# Fitting a nanobody to a helical site on a bacterial nucleotidyl transferase domain protein

Burying a hydrophobic side chain can favor binding, but burying a charge is costly unless something replaces the water around it. The site considered here, on a bacterial polymerase nucleotidyl transferase domain-containing protein, poses both problems at once. Its helices display leucines, alanines and a phenylalanine among acidic and basic residues, and a binder has to accommodate them all.

The binder is a 116-residue nanobody. Each mutant carries one edit and is compared with the current lead, the best design up to that point. All structures and changes in binding described here come from computation, not measurement.

Target sequence: MLNPLAVIERHIAEIRALGARRIGVFGSFARSEAHDESDVDVYVEFEDEKRTYDNFFALHELLEKLLGRSVDLVTDKALTETKARLILPTVRYAAVHP

Starting nanobody: QVQLVESGGGLVRTGGSLRLSCAASGSISSNNLTKWYRQAPGLQREWIATIFFTGIEIYASSVEGRFTGSRENEETVYLYLNNLEPEDTAVYYCEVLDLSSGKYYWGQGTQVTVSS

Backbone model:
């Protein structure tokens, strides 16, 4: 069974190199309702100076490579207030080591 | 003072191949990553590849399967461009982020022109 959060944590150095300050999973994988072909819903907050279209695209490609499946990548700036209230409490964040 | 120099561009026919190089003139820590961008006339700069210090390589969907990166050493990275199409015509740039210092290095670019 794919564990997206464990994969993200294993590769946190590459993810942070692309400017991610905080990253987590939500949706079916966070609720343990995923099946073998489920998309992975990923939430990311970039450092302000690193929040660029290039870093977003690069992070999306990295996550799809690491997870071996489609990823829906969402930033804090892309969420409406309504979606943020629904999604953010459900996010399971990757551990970040100093 | 570290400078990056891209080279290897040129004129090639559709379906052809080129090898680009990104070479630093001084010391860069082994903890670095190299990004490749391109800019076609009249278009915005487009990210196309990142080669991580850990050996992972990622590519934009527009070039995946055709372009392959390779690190020779801390100061030199190659980008192999295969099955080139006229739409690949652009100036290609490399950028290096030295993760130990947080410093960015940027080159002047190398022209790739693909004719039909």
């Amino acid at each position: 069974m794919l564990n997206p959060l464990a994969v993200i944590e294993r590769h946190i150095a590459e993810i942070r190199a692309l400017g991610a300050r905080r990253i987590g999973v939500f949706g079916s994988f966070a609720r343990s309702e995923a099946h073998d072909e489920s998309d992975v819903d990923v939430y990311v907050e970039f450092e302000d100076e690193k929040r660029t279209y290039d870093n977003f695209f690069a992070l999306h490609e990295l996550l799809e490579k690491l997870l071996g499946r489609s990823v829906d990548l969402v930033t804090d700036k892309a969420l409406t207030e309504t979606k943020a209230r629904l999604i953010l409490p459900t996010v399971r964040y990757a551990a970040v080591h100093p | 003072q570290v400078q990056l120099v891209e080279s290897g561009g040129g004129l090639v026919r559709t379906g052809g191949s080129l090898r680009l190089s990104c070479a630093a003139s001084g010391s860069i820590s082994s903890n670095n990553l190299t990004k490749w961008y391109r800019q076609a006339p009249g278009l915005q700069r487009e990210w196309i590849a990142t080669i991580f210090f850990t050996g992972i390589e990622i590519y934009a969907s527009s070039v995946e399967g055709r372009f392959t990166g390779s690190r020779e050493n801390e100061e030199t990275v190659y980008l192999y461009l295969n099955n080139l199409e006229p739409e690949d015509t652009a100036v290609y740039y490399c950028e290096v982020l030295d993760l130990s210092s947080g410093k960015y290095y940027w080159g002047q670019g190398t022209q790739v022109t693909v004719s039909s």

Residues are numbered sequentially along each chain, without an antibody numbering scheme.

In the starting model, the nanobody's CDR2 loop places F52, T54, I56 and I58 against a target surface made of E14, L18, A58, E61, L62 and K65. Nanobody L33 and L99 meet target A17, and K35 hydrogen-bonds to target N55. The framework takes part too: Y37, R45 and W47 gather around target D54, with W47 extending over target F57, A58 and E61.

## Y104→I

This CDR3 edit leaves predicted affinity essentially unchanged. The tyrosine only grazes target K50, and isoleucine makes no lasting contact, so the ring and its hydroxyl appear to contribute little. The starting design remains the current lead.

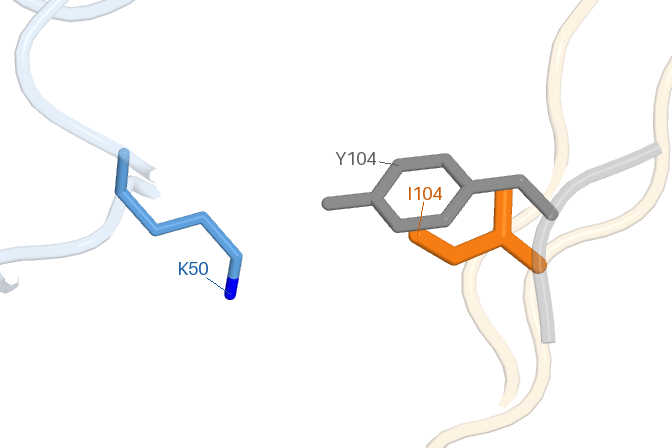
Y104→I beside target K50, with the old side chain in gray, the new one in orange and the target residue in blue. Each close-up shows one of several predicted models, with close polar atoms joined by dashes; the text follows the consensus of the predictions, so the two can differ.

## L33→F

Phenylalanine at this CDR1 position is expected to reduce affinity sharply. L33 rests against target A17, whereas the mutant cannot be placed reliably on the target. Alanine offers only a methyl group close to the helix backbone, so a larger, rigid ring may have nowhere to go. Leucine stays.

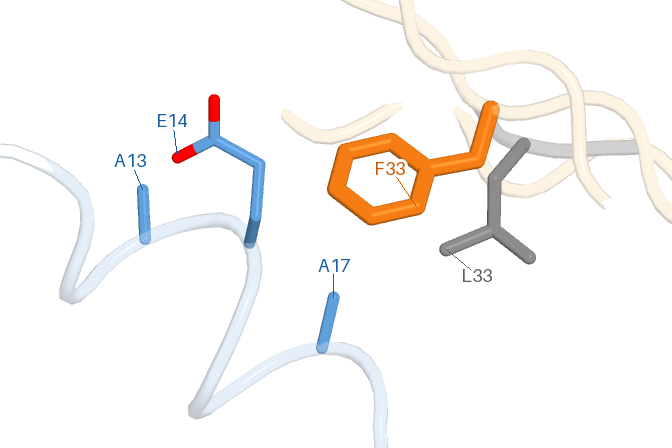
L33→F with target A13, E14 and A17.

## F52→Y

By the score, this mutant is far inferior. F52 of CDR2 lies against target E14, L18 and L62, and with tyrosine there is no dependable model of the complex. The only addition is a hydroxyl, which probably brings unwelcome length and polarity to a spot lined by two leucines. The edit is dropped.

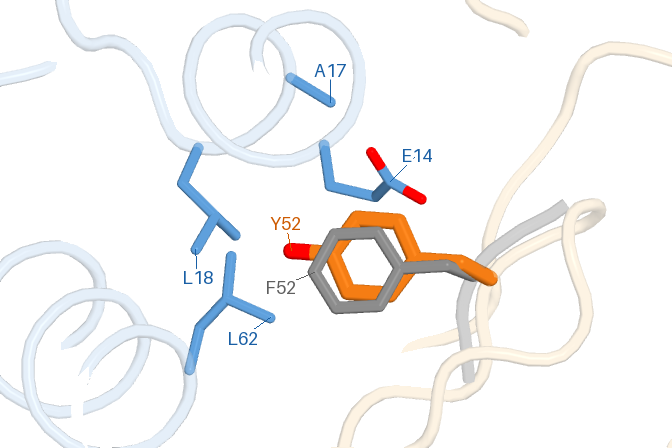
F52→Y, superimposed on the earlier design's pose, with target E14, A17, L18 and L62.

## K103→V

The score hardly distinguishes this mutant from the current lead. Neither lysine nor valine at this CDR3 position keeps a contact with the target, which is consistent with the lost positive charge mattering little. The current lead is unchanged.

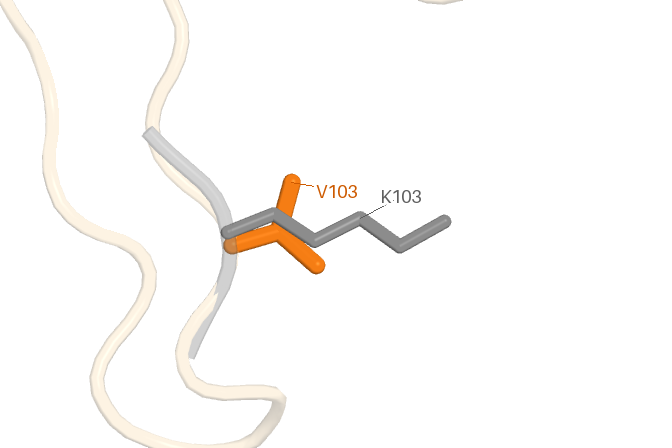
K103→V, with no target residue close enough to be drawn.

## E57→Q

Replacing this CDR2 acid with its amide is predicted to be neutral. Both side chains only brush target K65, so the charge seems to do little here. Nanobody F53 picks up a contact with target A13, with no evident benefit, and the edit is not kept.

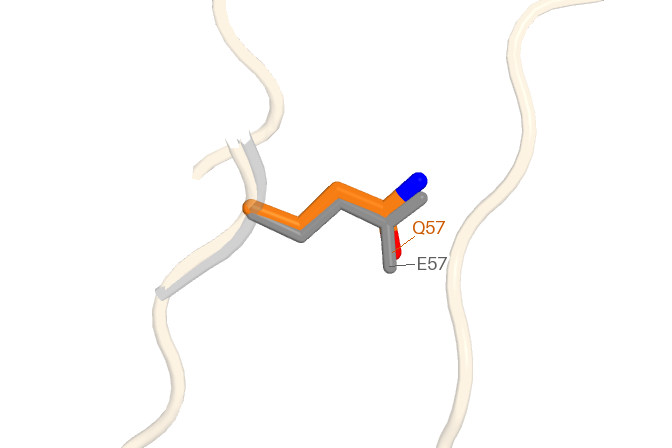
E57→Q, with no target residue within drawing range.

## F52→L

A large loss of affinity is expected from this edit. The phenylalanine's contacts with target E14, L18 and L62 give way to an uncertain binding mode. Leucine is hydrophobic too, but it is shorter and lacks a flat face, which suggests that shape matters here as well as nonpolar character. F52 is retained.

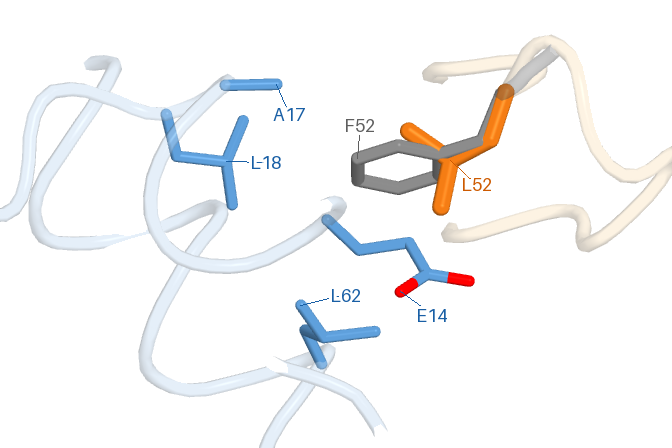
F52→L, superimposed on the earlier design's pose, with target E14, L18 and L62.

## I58→M

Methionine at this CDR2 position is markedly inferior by the score. Nanobody I58 sits against target A58, E61 and L62, while the mutant has no well-defined position on the target. A compact, beta-branched residue has become a longer, flexible one that may be hard to fit against the helix. The edit is set aside.

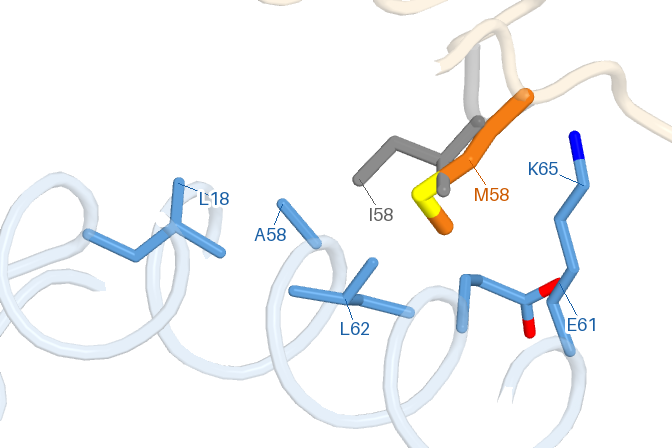
I58→M with target L18, A58, E61, L62 and K65.

## E57→Y

Predicted affinity stays about level. Tyrosine makes the same marginal contact with target K65 as glutamate, so the added aromatic surface apparently finds nothing useful to cover. The starting design is still the current lead.

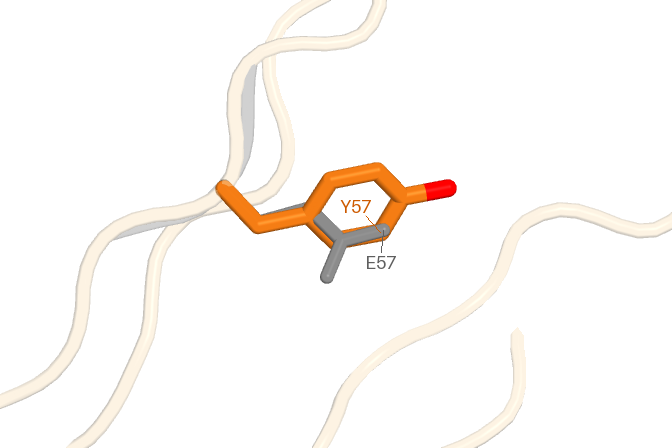
E57→Y, with no target residue near enough to appear.

## Y59→K

This edit at the end of CDR2 is expected to reduce affinity. A lysine near target E61 might seem attractive, but it only skims that residue, as the tyrosine does, and forms no salt bridge. Nanobody F53 again gains a contact with target A13. These contacts do not explain the decline, and the edit is discarded.

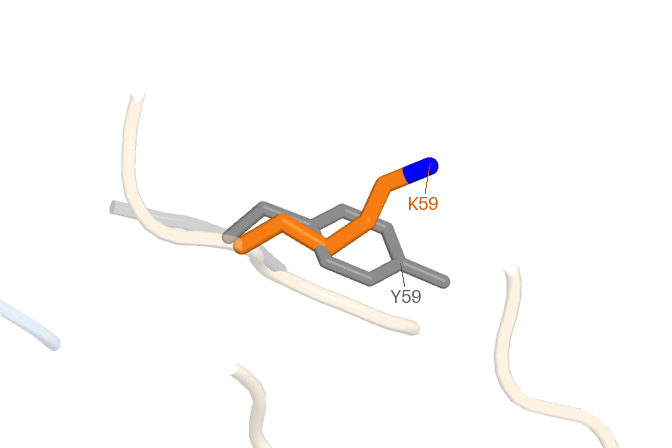
Y59→K, with no target residue close enough to be shown.

## T54→E

The mutant is inferior by the score. T54 of CDR2 both hydrogen-bonds to target E14 and lies against it, and the glutamate version yields no reliable complex. The likely cause is that a small hydrogen-bond donor has become a longer acid facing another acid. Threonine stays.

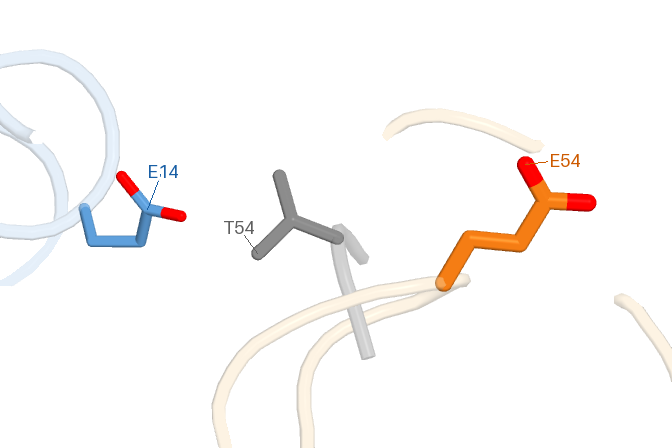
T54→E, superimposed on the earlier design's pose, with target E14.

## Y59→E

Glutamate at position 59 is expected to enhance affinity. Like the tyrosine, it has only a glancing contact with target E61. Elsewhere, nanobody F53 gains a contact with target A13, while nanobody R45 loses its salt bridge to target D54.

The contacts leave this gain unexplained. Simple charge pairing with target E61 would favor lysine over glutamate, the reverse of the result, and the F53 contact also appears in the inferior lysine mutant. Y59→E becomes the current lead, and further edits build on it.

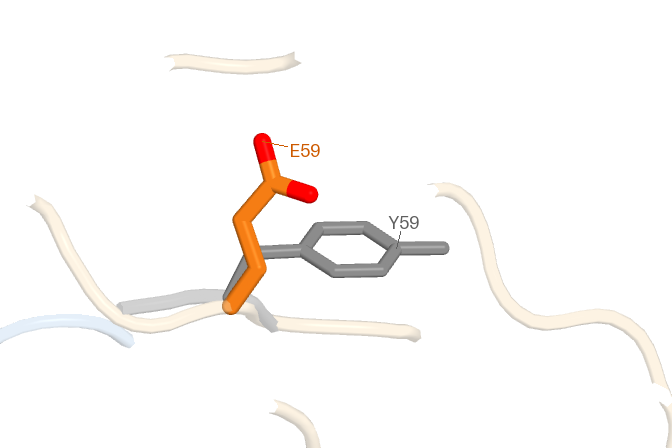
Y59→E, with no target residue within drawing range.

## F52→S

Serine here is expected to reduce affinity severely. It removes the ring that covers target E14, L18 and L62, and the mutant has no trustworthy placement. A small polar group would presumably leave the two leucines poorly covered. The current lead keeps F52.

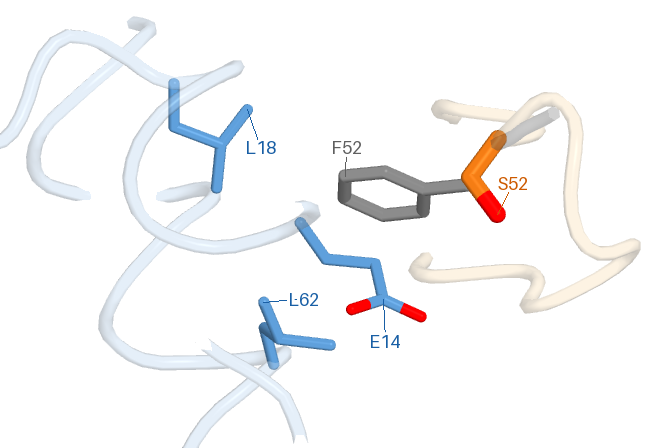
F52→S, superimposed on the earlier design's pose, with target E14, L18 and L62.

## I58→V

This mutant is superior by the score. Valine keeps the isoleucine's contacts with target A58, E61 and L62 despite having one carbon fewer, and framework Y37 gains a hydrogen bond to target D54. A shorter branched residue may let the nanobody settle more comfortably against the helix, an interpretation that also fits the poor result with methionine. The current lead is now Y59→E + I58→V.

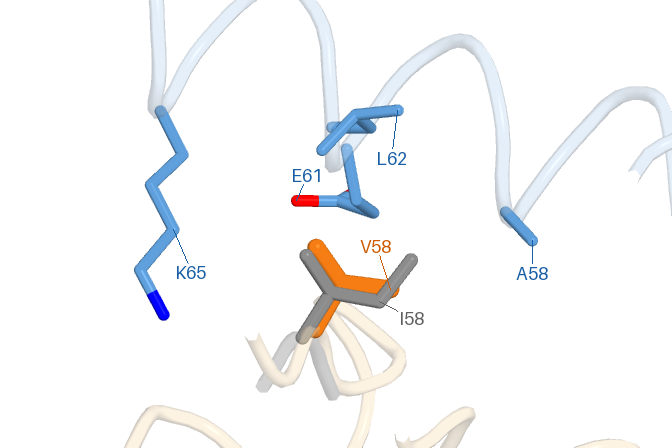
I58→V with target A58, E61, L62 and K65.

## E57→S

An enhancement in affinity is expected from this edit. In the current lead, nanobody E57 now engages target K65 through both a backbone hydrogen bond and a salt bridge. Serine keeps the hydrogen bond and gives up the salt bridge, while framework E64 comes close to the like-charged target E61.

Neither change would ordinarily help, so the contacts do not account for the gain. Exposed salt bridges often contribute little, and a small residue may suit the loop better. However, the neutral glutamine and tyrosine edits were made in a different background, so the comparison is imperfect. The current lead becomes Y59→E + I58→V + E57→S.

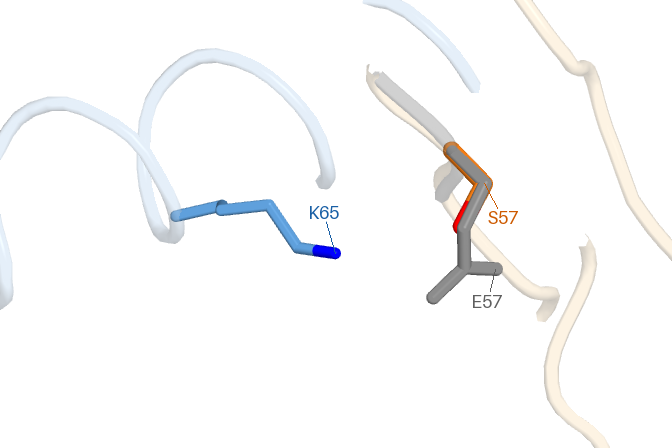
E57→S with target K65.

## F52→Y on Y59→E + I58→V + E57→S

In this background, tyrosine is again far inferior by the score. This time the complex can be modelled. Where F52 contacts target E14, L18 and L62, Y52 contacts E14, A58 and L62 and hydrogen-bonds to the backbone of the last two. Nanobody F53, I56 and V58 gain contacts with target A17, L62 and K65, respectively.

At the same time, nanobody K35 and Y37 lose their hydrogen bonds to target N55 and D54, and W47 loses its contact with target D54. Accommodating the hydroxyl appears to shift the whole nanobody, so that new local hydrogen bonds come at the expense of established contacts farther away. The edit is not adopted.

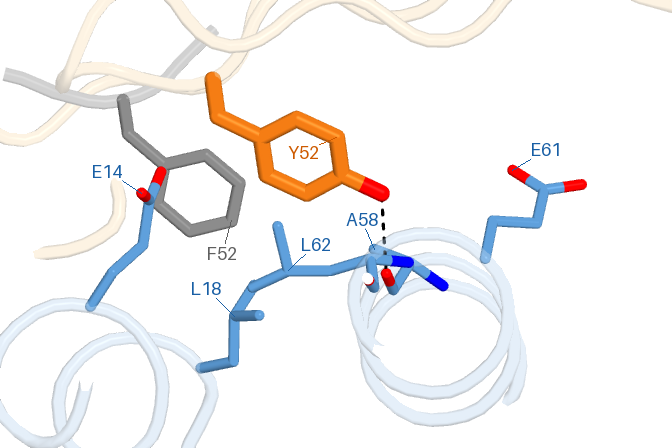
F52→Y with target E14, L18, A58, E61 and L62.

## V58→Y

Affinity is expected to fall steeply. Nanobody V58 fits against target A58, E61 and L62, but no convincing complex emerges with tyrosine. Together with the methionine and isoleucine results, this points to limited room beside the helix. Valine is retained.

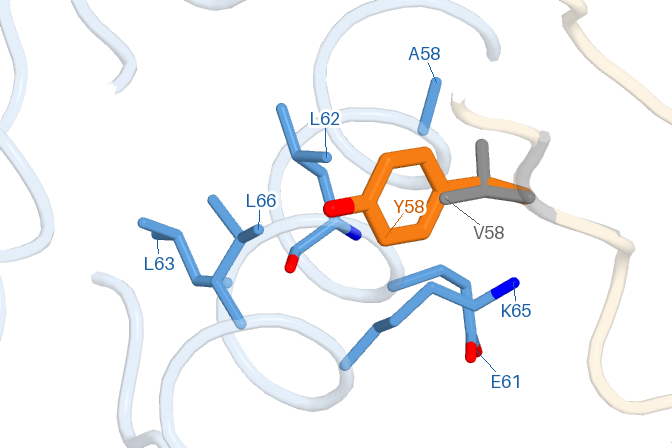
V58→Y, superimposed on the earlier design's pose, with target A58, E61, L62, L63, K65 and L66.

## T50→V

This CDR2 mutant is about equal to the current lead by the score. Threonine lightly touches target L18 and A58, and the similarly shaped valine touches only A58, just as lightly. Nanobody V58 also loses its contact with target A58. Exchanging the hydroxyl for a methyl seems to offer no net advantage, so T50 stays.

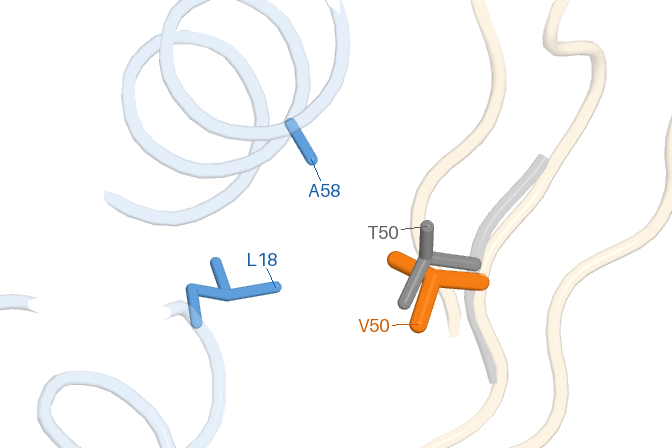
T50→V with target L18 and A58.

## T54→Y

A substantial reduction in affinity is expected. The threonine's hydrogen bond and close fit to target E14 give way to a poorly defined complex. Tyrosine also has a hydroxyl, but carries it at the far end of a bulky ring. Given the glutamate result too, the position seems to need a short side chain with a donor near the backbone. The edit is dropped.

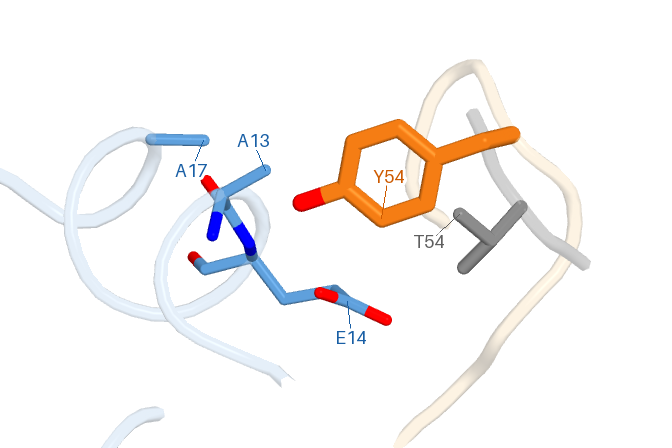
T54→Y with target A13, E14 and A17.

## F52→P

Proline is inferior by a wide margin in the score. With the aromatic contact to target E14, L18 and L62 removed, the nanobody's placement becomes uncertain. Proline cannot reach as far as phenylalanine, and its constrained backbone may also distort CDR2. The current lead stands.

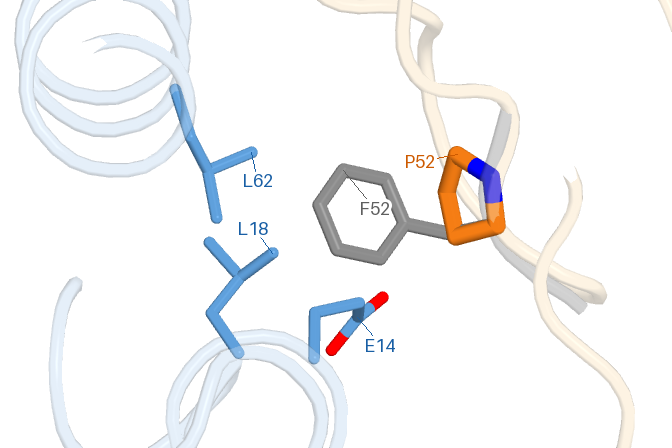
F52→P, superimposed on the earlier design's pose, with target E14, L18 and L62.

## The final design: E57→S + I58→V + Y59→E

The best design overall carries three adjacent CDR2 edits. It is far superior to the starting nanobody by the score, and its interface is predicted with confidence.

Final nanobody: QVQLVESGGGLVRTGGSLRLSCAASGSISSNNLTKWYRQAPGLQREWIATIFFTGISVEASSVEGRFTGSRENEETVYLYLNNLEPEDTAVYYCEVLDLSSGKYYWGQGTQVTVSS

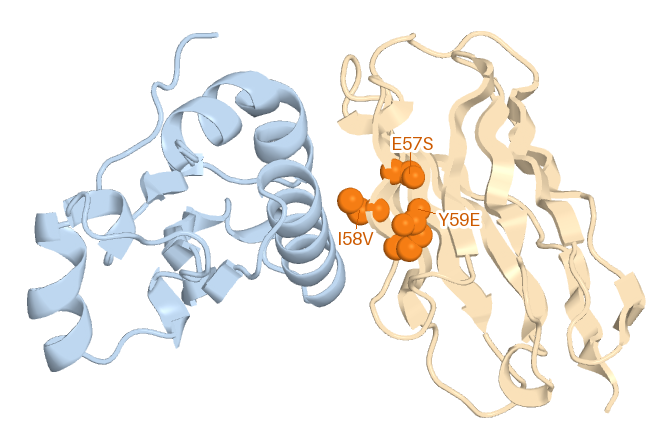
The whole final complex, with the target in pale blue, the nanobody in pale orange and the side chains that differ from the start as orange spheres.

## What this target wants from a binder

The predictions favor a closely fitted CDR2. They call for phenylalanine at nanobody position 52, covering target E14, L18 and L62, since tyrosine, leucine, serine and proline all fare far worse. At position 54 they favor a small hydrogen-bond donor, threonine, for target E14. At position 58 they favor a compact branched residue against target A58, E61 and L62, with valine ahead of isoleucine.

Serine at nanobody position 57, with its backbone bond to target K65, and glutamate at position 59 are also favored, although their contacts do not reveal why.

The rest of the modelled interface centers on target D54. Nanobody K35 forms a salt bridge to it and a hydrogen bond to target N55, Y37 hydrogen-bonds to it, and W47 covers it along with target F57 and A58. Nanobody F53 and L99 add nonpolar contacts with target A13 and A17. None of these five positions was edited, so the case for keeping them rests on the models alone.

The predictions argue against phenylalanine at nanobody position 33, acidic or bulky residues at 54, long or aromatic residues at 58, and lysine at 59. The edits tried at 50, 103 and 104 make little difference. On this surface, the predictions favor side chains of the right size and shape over those that merely offer an extra hydrogen bond or an opposite charge.